The starting design is an antibody Fv set against a cupin type-2 domain-containing protein from candidate division MSBL1.

Target: MTNENDWIKGEGYRKKVLYDEGDLSSEGVRIQYVEVDAGDRVSPHYHKAQTEVYNVQRGKAILGIDDVDYEVEKGDTLICKSGQVHYVINDFSEKFRLLVVKTNYKEGDSYWEVE

Starting design: VH: DVQLQESGPSLVKPSQTLSLTCSVTGDSKSLPSWSWIRKFPGNRLEYMGYVGVEEYAAYNPSLKSRISITRDTSKNQYYLDLNSVTTEDTATYYCANRGFEYWGQGTLVTVSA VL: DIVLTQSPATLSVTPGNSVSLSCRASQSVKNNLHWYQQKSHESPRLLIKARSTRMSGIPSRFSGSGSGTDFTLSINSVETEDFGMYFCQQATPDYTTFGGGTKLEIK

Structure prediction before any mutation:
């Protein structure tokens, strides 16, 4: 893992892994930034094993968790447990950035076809 | 465009399990999570819990030891089981989506000997 | 747990007059406070989402305000169809609670 210029693009967002399992000497733990530009959105999805803790670093957004919308801003902390469907809507004027701590992380644990 | 309907017994004896079904019709595919709420005779509303995708469910702590909320996605049905009921569980029971935009009509359940 | 305290418990009003219903949270819920109306023999209806967002089809005489711990539902020029129960509600990712309700009745 590196902290420099290593942004990975997703649909409507980008992420930067700050520390991965190797760095933390702990399987299933990852720390990353997620950014959503003004006007962009992250589609509803959930994880079967992974839990995520969010801390808002910059900007504002709607962070949805299991059908409930939360207007969040810098300094707010939230948790999204495994099995909870979540999404991000940045209909605000500046970039939105989250610090994300993942536990029980494993590759391929994102399910995007939510009904 | 989304319709919810509660069904189940209107009378349950103390110590039995109260079992209700919520049947959902219409365009509900964007609504992954479904709640149960009850209204006591004094007009107090109590959130009971919800079921989300897969096996995720979360419950009101006061009910956690005797409540189960489950789903059958193929039938688009959601189930409430409340064990060991007492007369204090007499209420009108509603199902709703997690965001409380759509509500069923409610079904009165009386717990009496 | 976040406790929502609604006051007054009962509010009597002559149609045409305006009223304000109070909801106080035991700790900050920011703007995540919602208002419901329940008329006799009906299911609850979501009126105001996230403090001040009026749902589609809700008359403009209803409005919400406040933030943090103190919230108000205002009804300007109360109409006869407005009588009934009003509830506030909050949700955190872990838990949902309702206020005890305010009964709006004809004076």

Binder residues carry H: or L: for the heavy or light chain, and target residues have no prefix. Numbering is sequential along each chain, with no antibody scheme. Every structure and outcome here comes from a model's prediction of the interface, and none from an experiment.

The heavy chain meets the acidic loop at D66 and D67 and the nearby residues G83, Q84 and V85, while the edge of CDR-H2 reaches Y46 and K48. The light chain lies along I65 and Y70 and forms salt bridges with D69, D76 and K81. Each design is compared with its parent, the best design up to that point.

## Design 1: H:G99W and L:D94N

H:G99 in CDR-H3 only grazes D67, while L:D94 in CDR-L3 forms a salt bridge with K81. Replacing both is predicted to weaken binding severely. The model cannot place the variant reliably, so its contacts are unknown. Tryptophan may crowd the loop and asparagine gives up a charge pair, but the two effects cannot be separated.

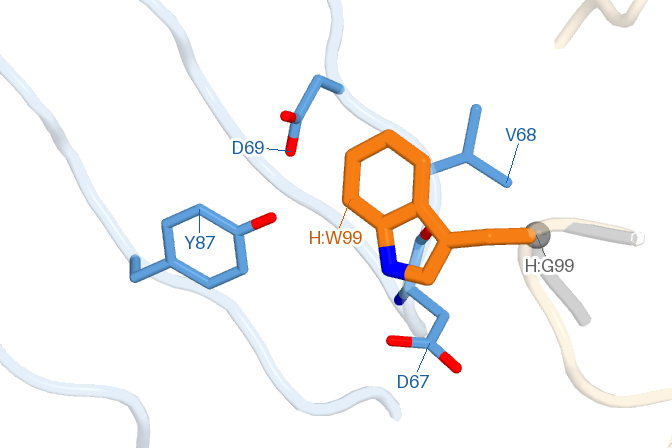
H:G99W, overlaid on the parent's pose near D67, V68, D69 and Y87, with the old side chain gray, the new one orange and target residues blue. Throughout, dashed lines are the polar contacts of just the one model drawn; some don't hold up in repeat predictions, and the text doesn't count them.

## Design 2: H:L31F and H:Y50V

H:L31 in CDR-H1 brushes D67. H:Y50 in CDR-H2 rests against D66 and hydrogen bonds to both D66 and Q84. The modelled interaction gets weaker, and again no dependable pose emerges. Valine cannot make the tyrosine's hydrogen bonds, which makes it the likelier cause, though not a proven one.

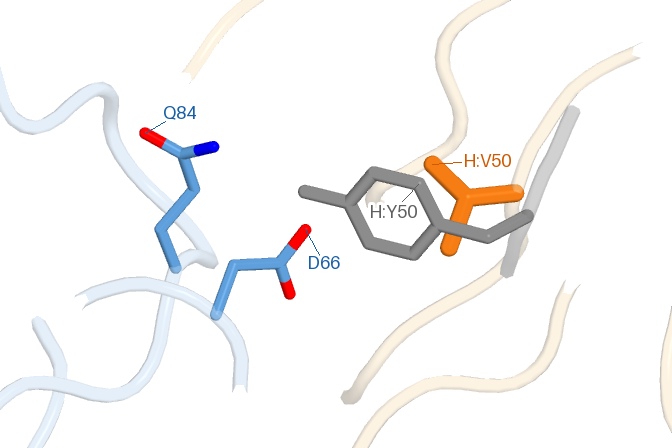
H:Y50V beside D66 and Q84.

## Design 3: H:L31Y

This time the leucine that skims D67 is replaced alone. Predicted binding is essentially unchanged. Tyrosine makes the same marginal contact, suggesting that this side chain sits outside the working interface.

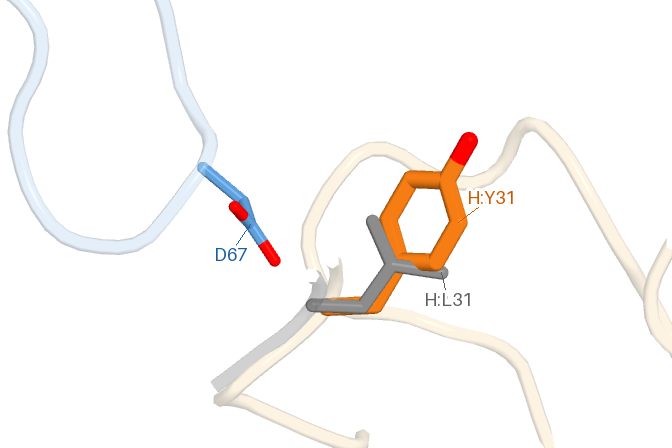
H:L31Y beside D67.

## Design 4: H:Y56F

H:Y56 in CDR-H2 lies over G83 and Q84. Removing its hydroxyl leaves the modelled interaction about level. Phenylalanine covers the same residues and reaches K81, while H:E54 loses touch with K48. The hydroxyl appears dispensable.

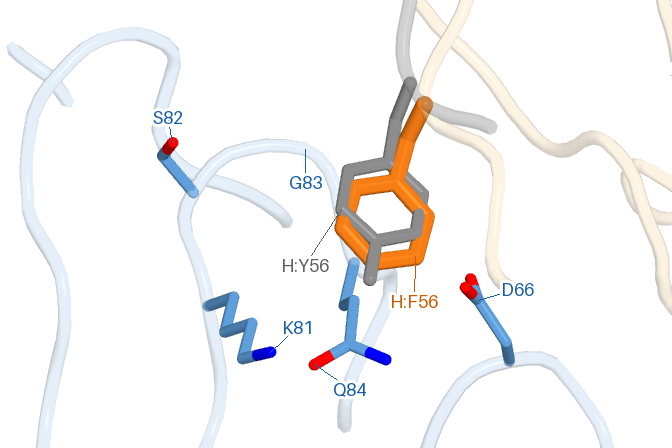
H:Y56F with K81, S82, G83 and Q84.

## Design 5: H:P32Y

H:P32 in CDR-H1 sits against D67, V85 and V114. Tyrosine here is predicted to strengthen binding, and this design becomes the parent.

The new residue keeps those contacts, extends to P44 and makes a backbone hydrogen bond to D67. H:S33 also gains a backbone bond to D67, and H:R98 bonds to the backbone of I65, although the H:R98 contact with D67 and the H:E54 contact with K48 disappear. An aromatic ring probably suits the nonpolar patch of P44, V85 and V114. Removing proline also frees a backbone NH, which may help the loop settle against D67.

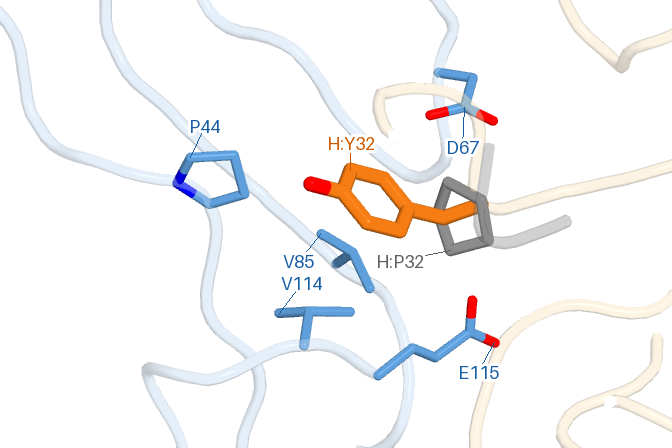
H:P32Y among P44, D67, V85, V114 and E115.

## Design 6: H:S33A and H:G99A

H:S33 touches D66 and D67, hydrogen bonding to the first and, through the backbone, to the second. H:G99 has only a glancing contact with D67. With both replacements the modelled interaction gets stronger, so the pair carries forward with H:P32Y.

H:A33 still touches D66 and keeps the backbone bond to D67, but the hydrogen bond to D66 is gone, as is the salt bridge from L:K49 to D69. H:A99 remains at the margin. The contacts do not explain the gain, and neither alanine can be credited alone.

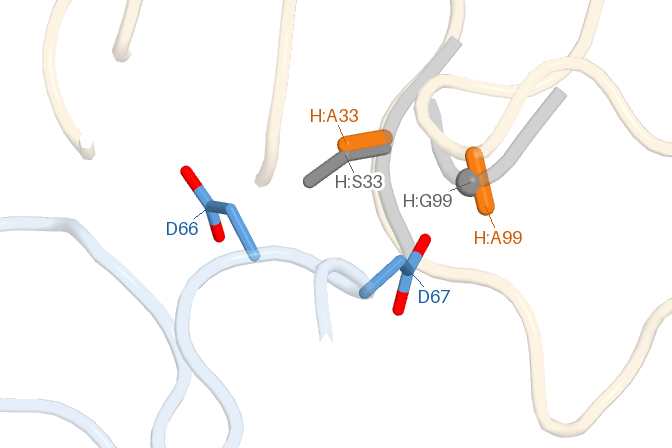
H:S33A and H:G99A near D66 and D67.

## Design 7: H:Y32K and H:Y56Q

H:Y32 covers P44, D67, V85 and V114, and H:Y56 now spans S82, G83 and Q84. Exchanging both rings is predicted to impair binding greatly. H:K32 stays bonded to D67 and finds a salt bridge with E115, but leaves the nonpolar patch. H:Q56 touches only G83, and H:R98 lets go of I65 and D66. The new charge pair apparently cannot repay so much lost contact.

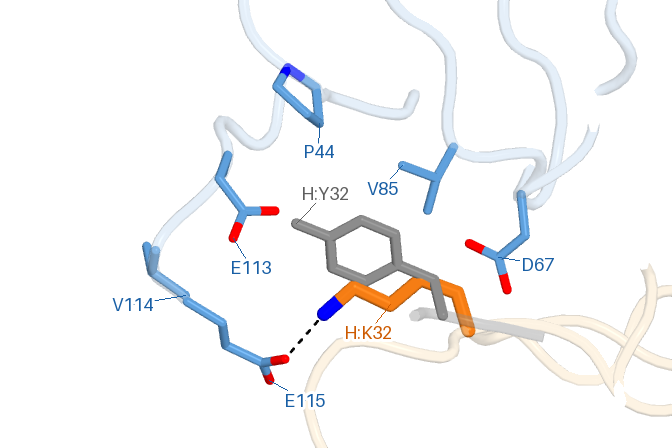
H:Y32K with P44, D67, V85, V114 and E115.

## Design 8: H:Y50K and H:A99K

H:Y50 hydrogen bonds to D66 and Q84, whereas H:A99 hardly reaches D67. The modelled interaction becomes far weaker with the two lysines. Each finds a salt bridge, H:K50 with D66 and H:K99 with D69. However, the tyrosine's hydrogen bonds vanish, along with the backbone bonds linking H:R98 to I65 and L:A91 to Y70. Matching charge seems a poor substitute for a close fit, even on an acidic surface.

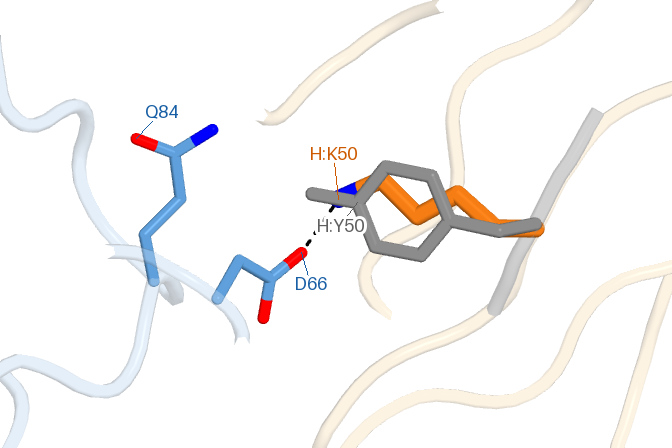
H:Y50K beside D66 and Q84.

## Design 9: H:L31I and H:Y32F

H:L31 is peripheral to D67, and H:Y32 lies on the patch of P44, V85 and V114. These replacements make no real difference to predicted binding, and the parent stays. Isoleucine remains peripheral, and phenylalanine reproduces the tyrosine's contacts, including the backbone bond to D67. The ring, more than the hydroxyl, seems to be what counts.

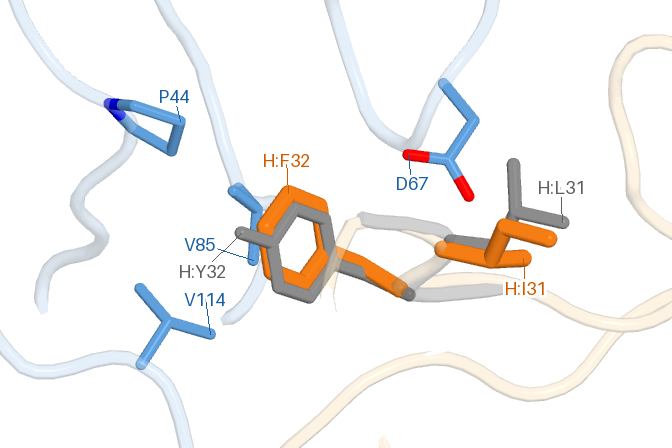
H:Y32F and H:L31I with P44, D67, V85 and V114.

## Design 10: H:A33W and H:E54M

H:A33 nestles against D66 and makes a backbone bond to D67, while H:E54 hydrogen bonds to Y46. This pair is predicted to weaken binding sharply. H:W33 bonds to D66 and spreads onto D67 and V85, but its neighbor H:Y32 loses P44 and D67. H:M54 touches Y46 and K48 without the hydrogen bond. Tryptophan probably displaces the neighboring ring, though the methionine may share the blame.

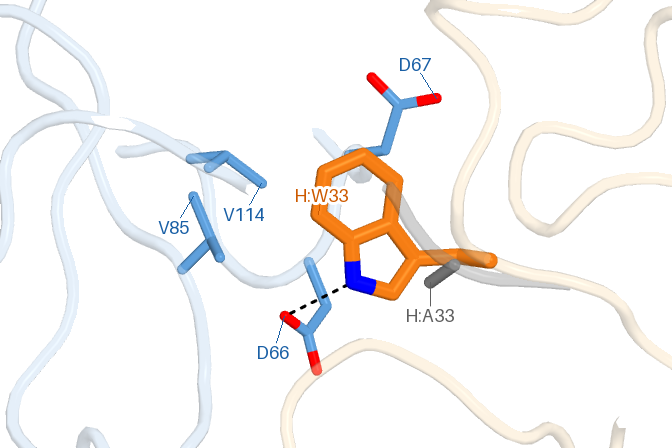
H:A33W among D66, D67, V85 and V114.

## Design 11: H:Y56R

The tyrosine lying across S82, G83 and Q84 becomes arginine. The modelled interaction holds roughly steady, and the parent is kept. H:R56 still covers G83 and Q84 and hydrogen bonds to the backbone of S82, but it brings a positive charge close to K81. The bond and the repulsion may cancel.

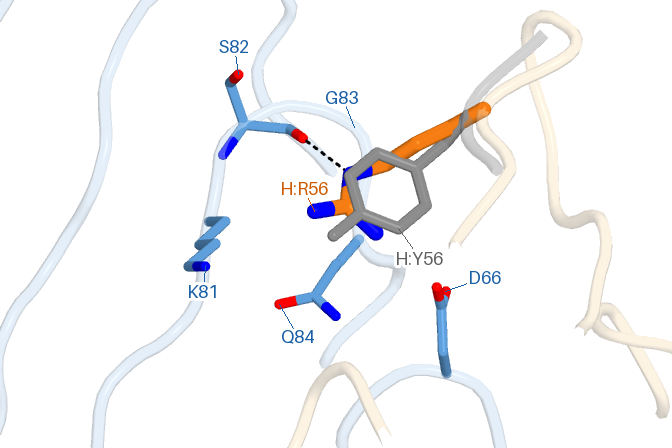
H:Y56R with K81, S82, G83 and Q84.

## Design 12: H:Y32F and H:A33V

H:Y32 occupies the nonpolar patch, with H:A33 next to it against D66. A much weaker modelled interaction follows. H:F32 keeps the ring's contacts and H:V33 touches both D66 and D67, yet H:R98 loses its bonds to the I65 and D66 backbone, and L:N32 leaves Y70. Since H:Y32F is tolerated in design 9, suspicion falls on valine, whose branch may be too wide here.

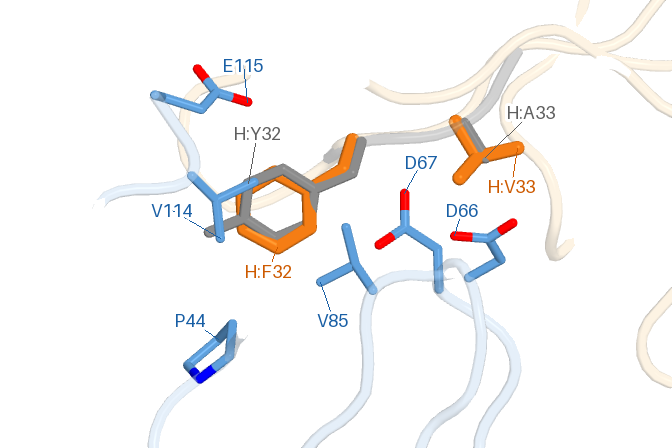
H:Y32F and H:A33V with P44, D66, D67, V85 and V114.

## Design 13: H:Y50W and L:T92V

H:Y50 bridges D66 and Q84, and L:T92 in CDR-L3 makes a backbone hydrogen bond to Y70. Together the replacements are predicted to impair binding by a wide margin. H:W50 touches both partners but bonds to neither, and L:V92 scarcely reaches Y70. The hydrogen bonds of H:R98 and L:A91 also disappear. Either replacement could have unsettled this polar network.

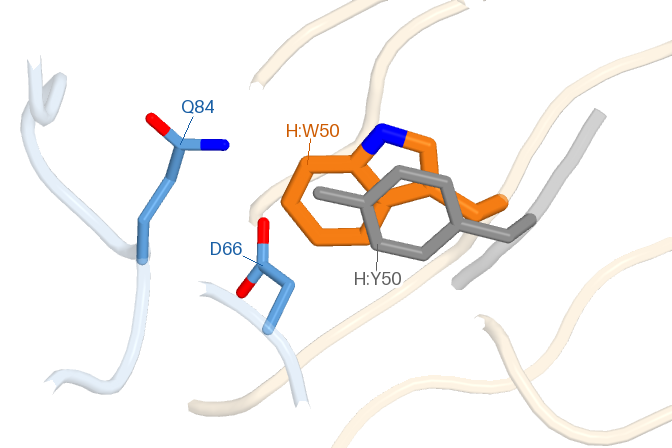
H:Y50W beside D66 and Q84.

## Design 14: H:R98P

H:R98 in CDR-H3 lies against D66 and V68 and hydrogen bonds to the backbone of I65 and D66. Proline is predicted to weaken binding. It touches only D67, and L:N32 and L:A91 both lose their hold on Y70. With no hydrogen bond donor, proline cannot replace an arginine that probably helps align both chains on the target.

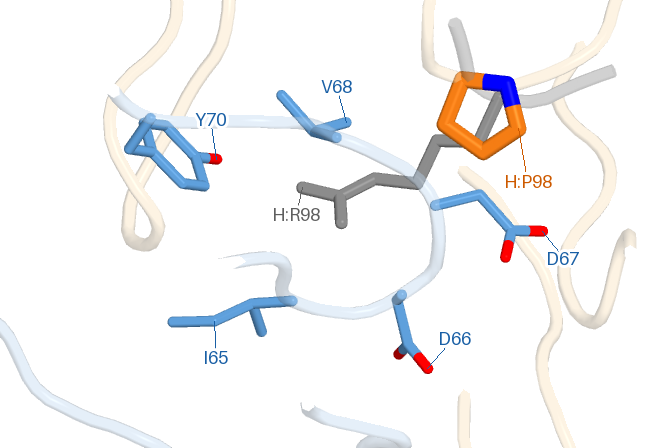
H:R98P with I65, D66, D67, V68 and Y70.

## Design 15: H:Y56G

This replacement removes the side chain covering S82, G83 and Q84. The modelled interaction gets weaker. Glycine makes no lasting contact, and several light chain contacts with Y70 and I79 fall away. Because phenylalanine and arginine are both tolerated, the position seems to need enough side chain to cover G83 and Q84.

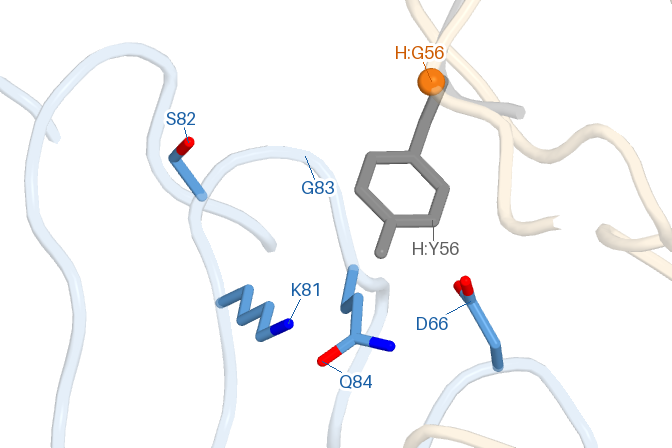
H:Y56G with K81, S82, G83 and Q84.

## What the predictions favor

The best design overall is design 6, which carries H:P32Y, H:S33A and H:G99A. It is predicted to bind far more strongly than the start, with moderate confidence in the modelled interface.

Final design: VH: DVQLQESGPSLVKPSQTLSLTCSVTGDSKSLYAWSWIRKFPGNRLEYMGYVGVEEYAAYNPSLKSRISITRDTSKNQYYLDLNSVTTEDTATYYCANRAFEYWGQGTLVTVSA VL: DIVLTQSPATLSVTPGNSVSLSCRASQSVKNNLHWYQQKSHESPRLLIKARSTRMSGIPSRFSGSGSGTDFTLSINSVETEDFGMYFCQQATPDYTTFGGGTKLEIK

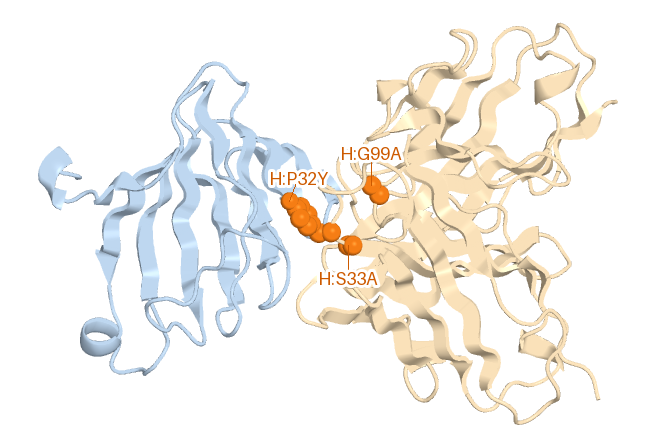
The final complex, with the target pale blue, the binder pale orange and the side chains that differ from the start as orange spheres.

The predictions favor an aromatic ring at H:32, tyrosine or phenylalanine, over P44, V85 and V114. Small residues appear to suit H:33 and H:99, with alanine at both in the best design. Around I65, D66 and Q84, they favor keeping the hydrogen bonds of H:Y50 and H:R98. H:56 needs a large side chain over G83 and Q84, while H:31 tolerates several.

The light chain completes the modelled interface through backbone bonds from L:A91 and L:T92 to Y70, the fit of L:P93 against I65 and I79, and salt bridges from L:K30 to D76 and L:D94 to K81, though none is tested alone. The predictions argue against crowding the D66 and D67 loop, and against trading a well-seated ring for a lysine simply because the target is acidic.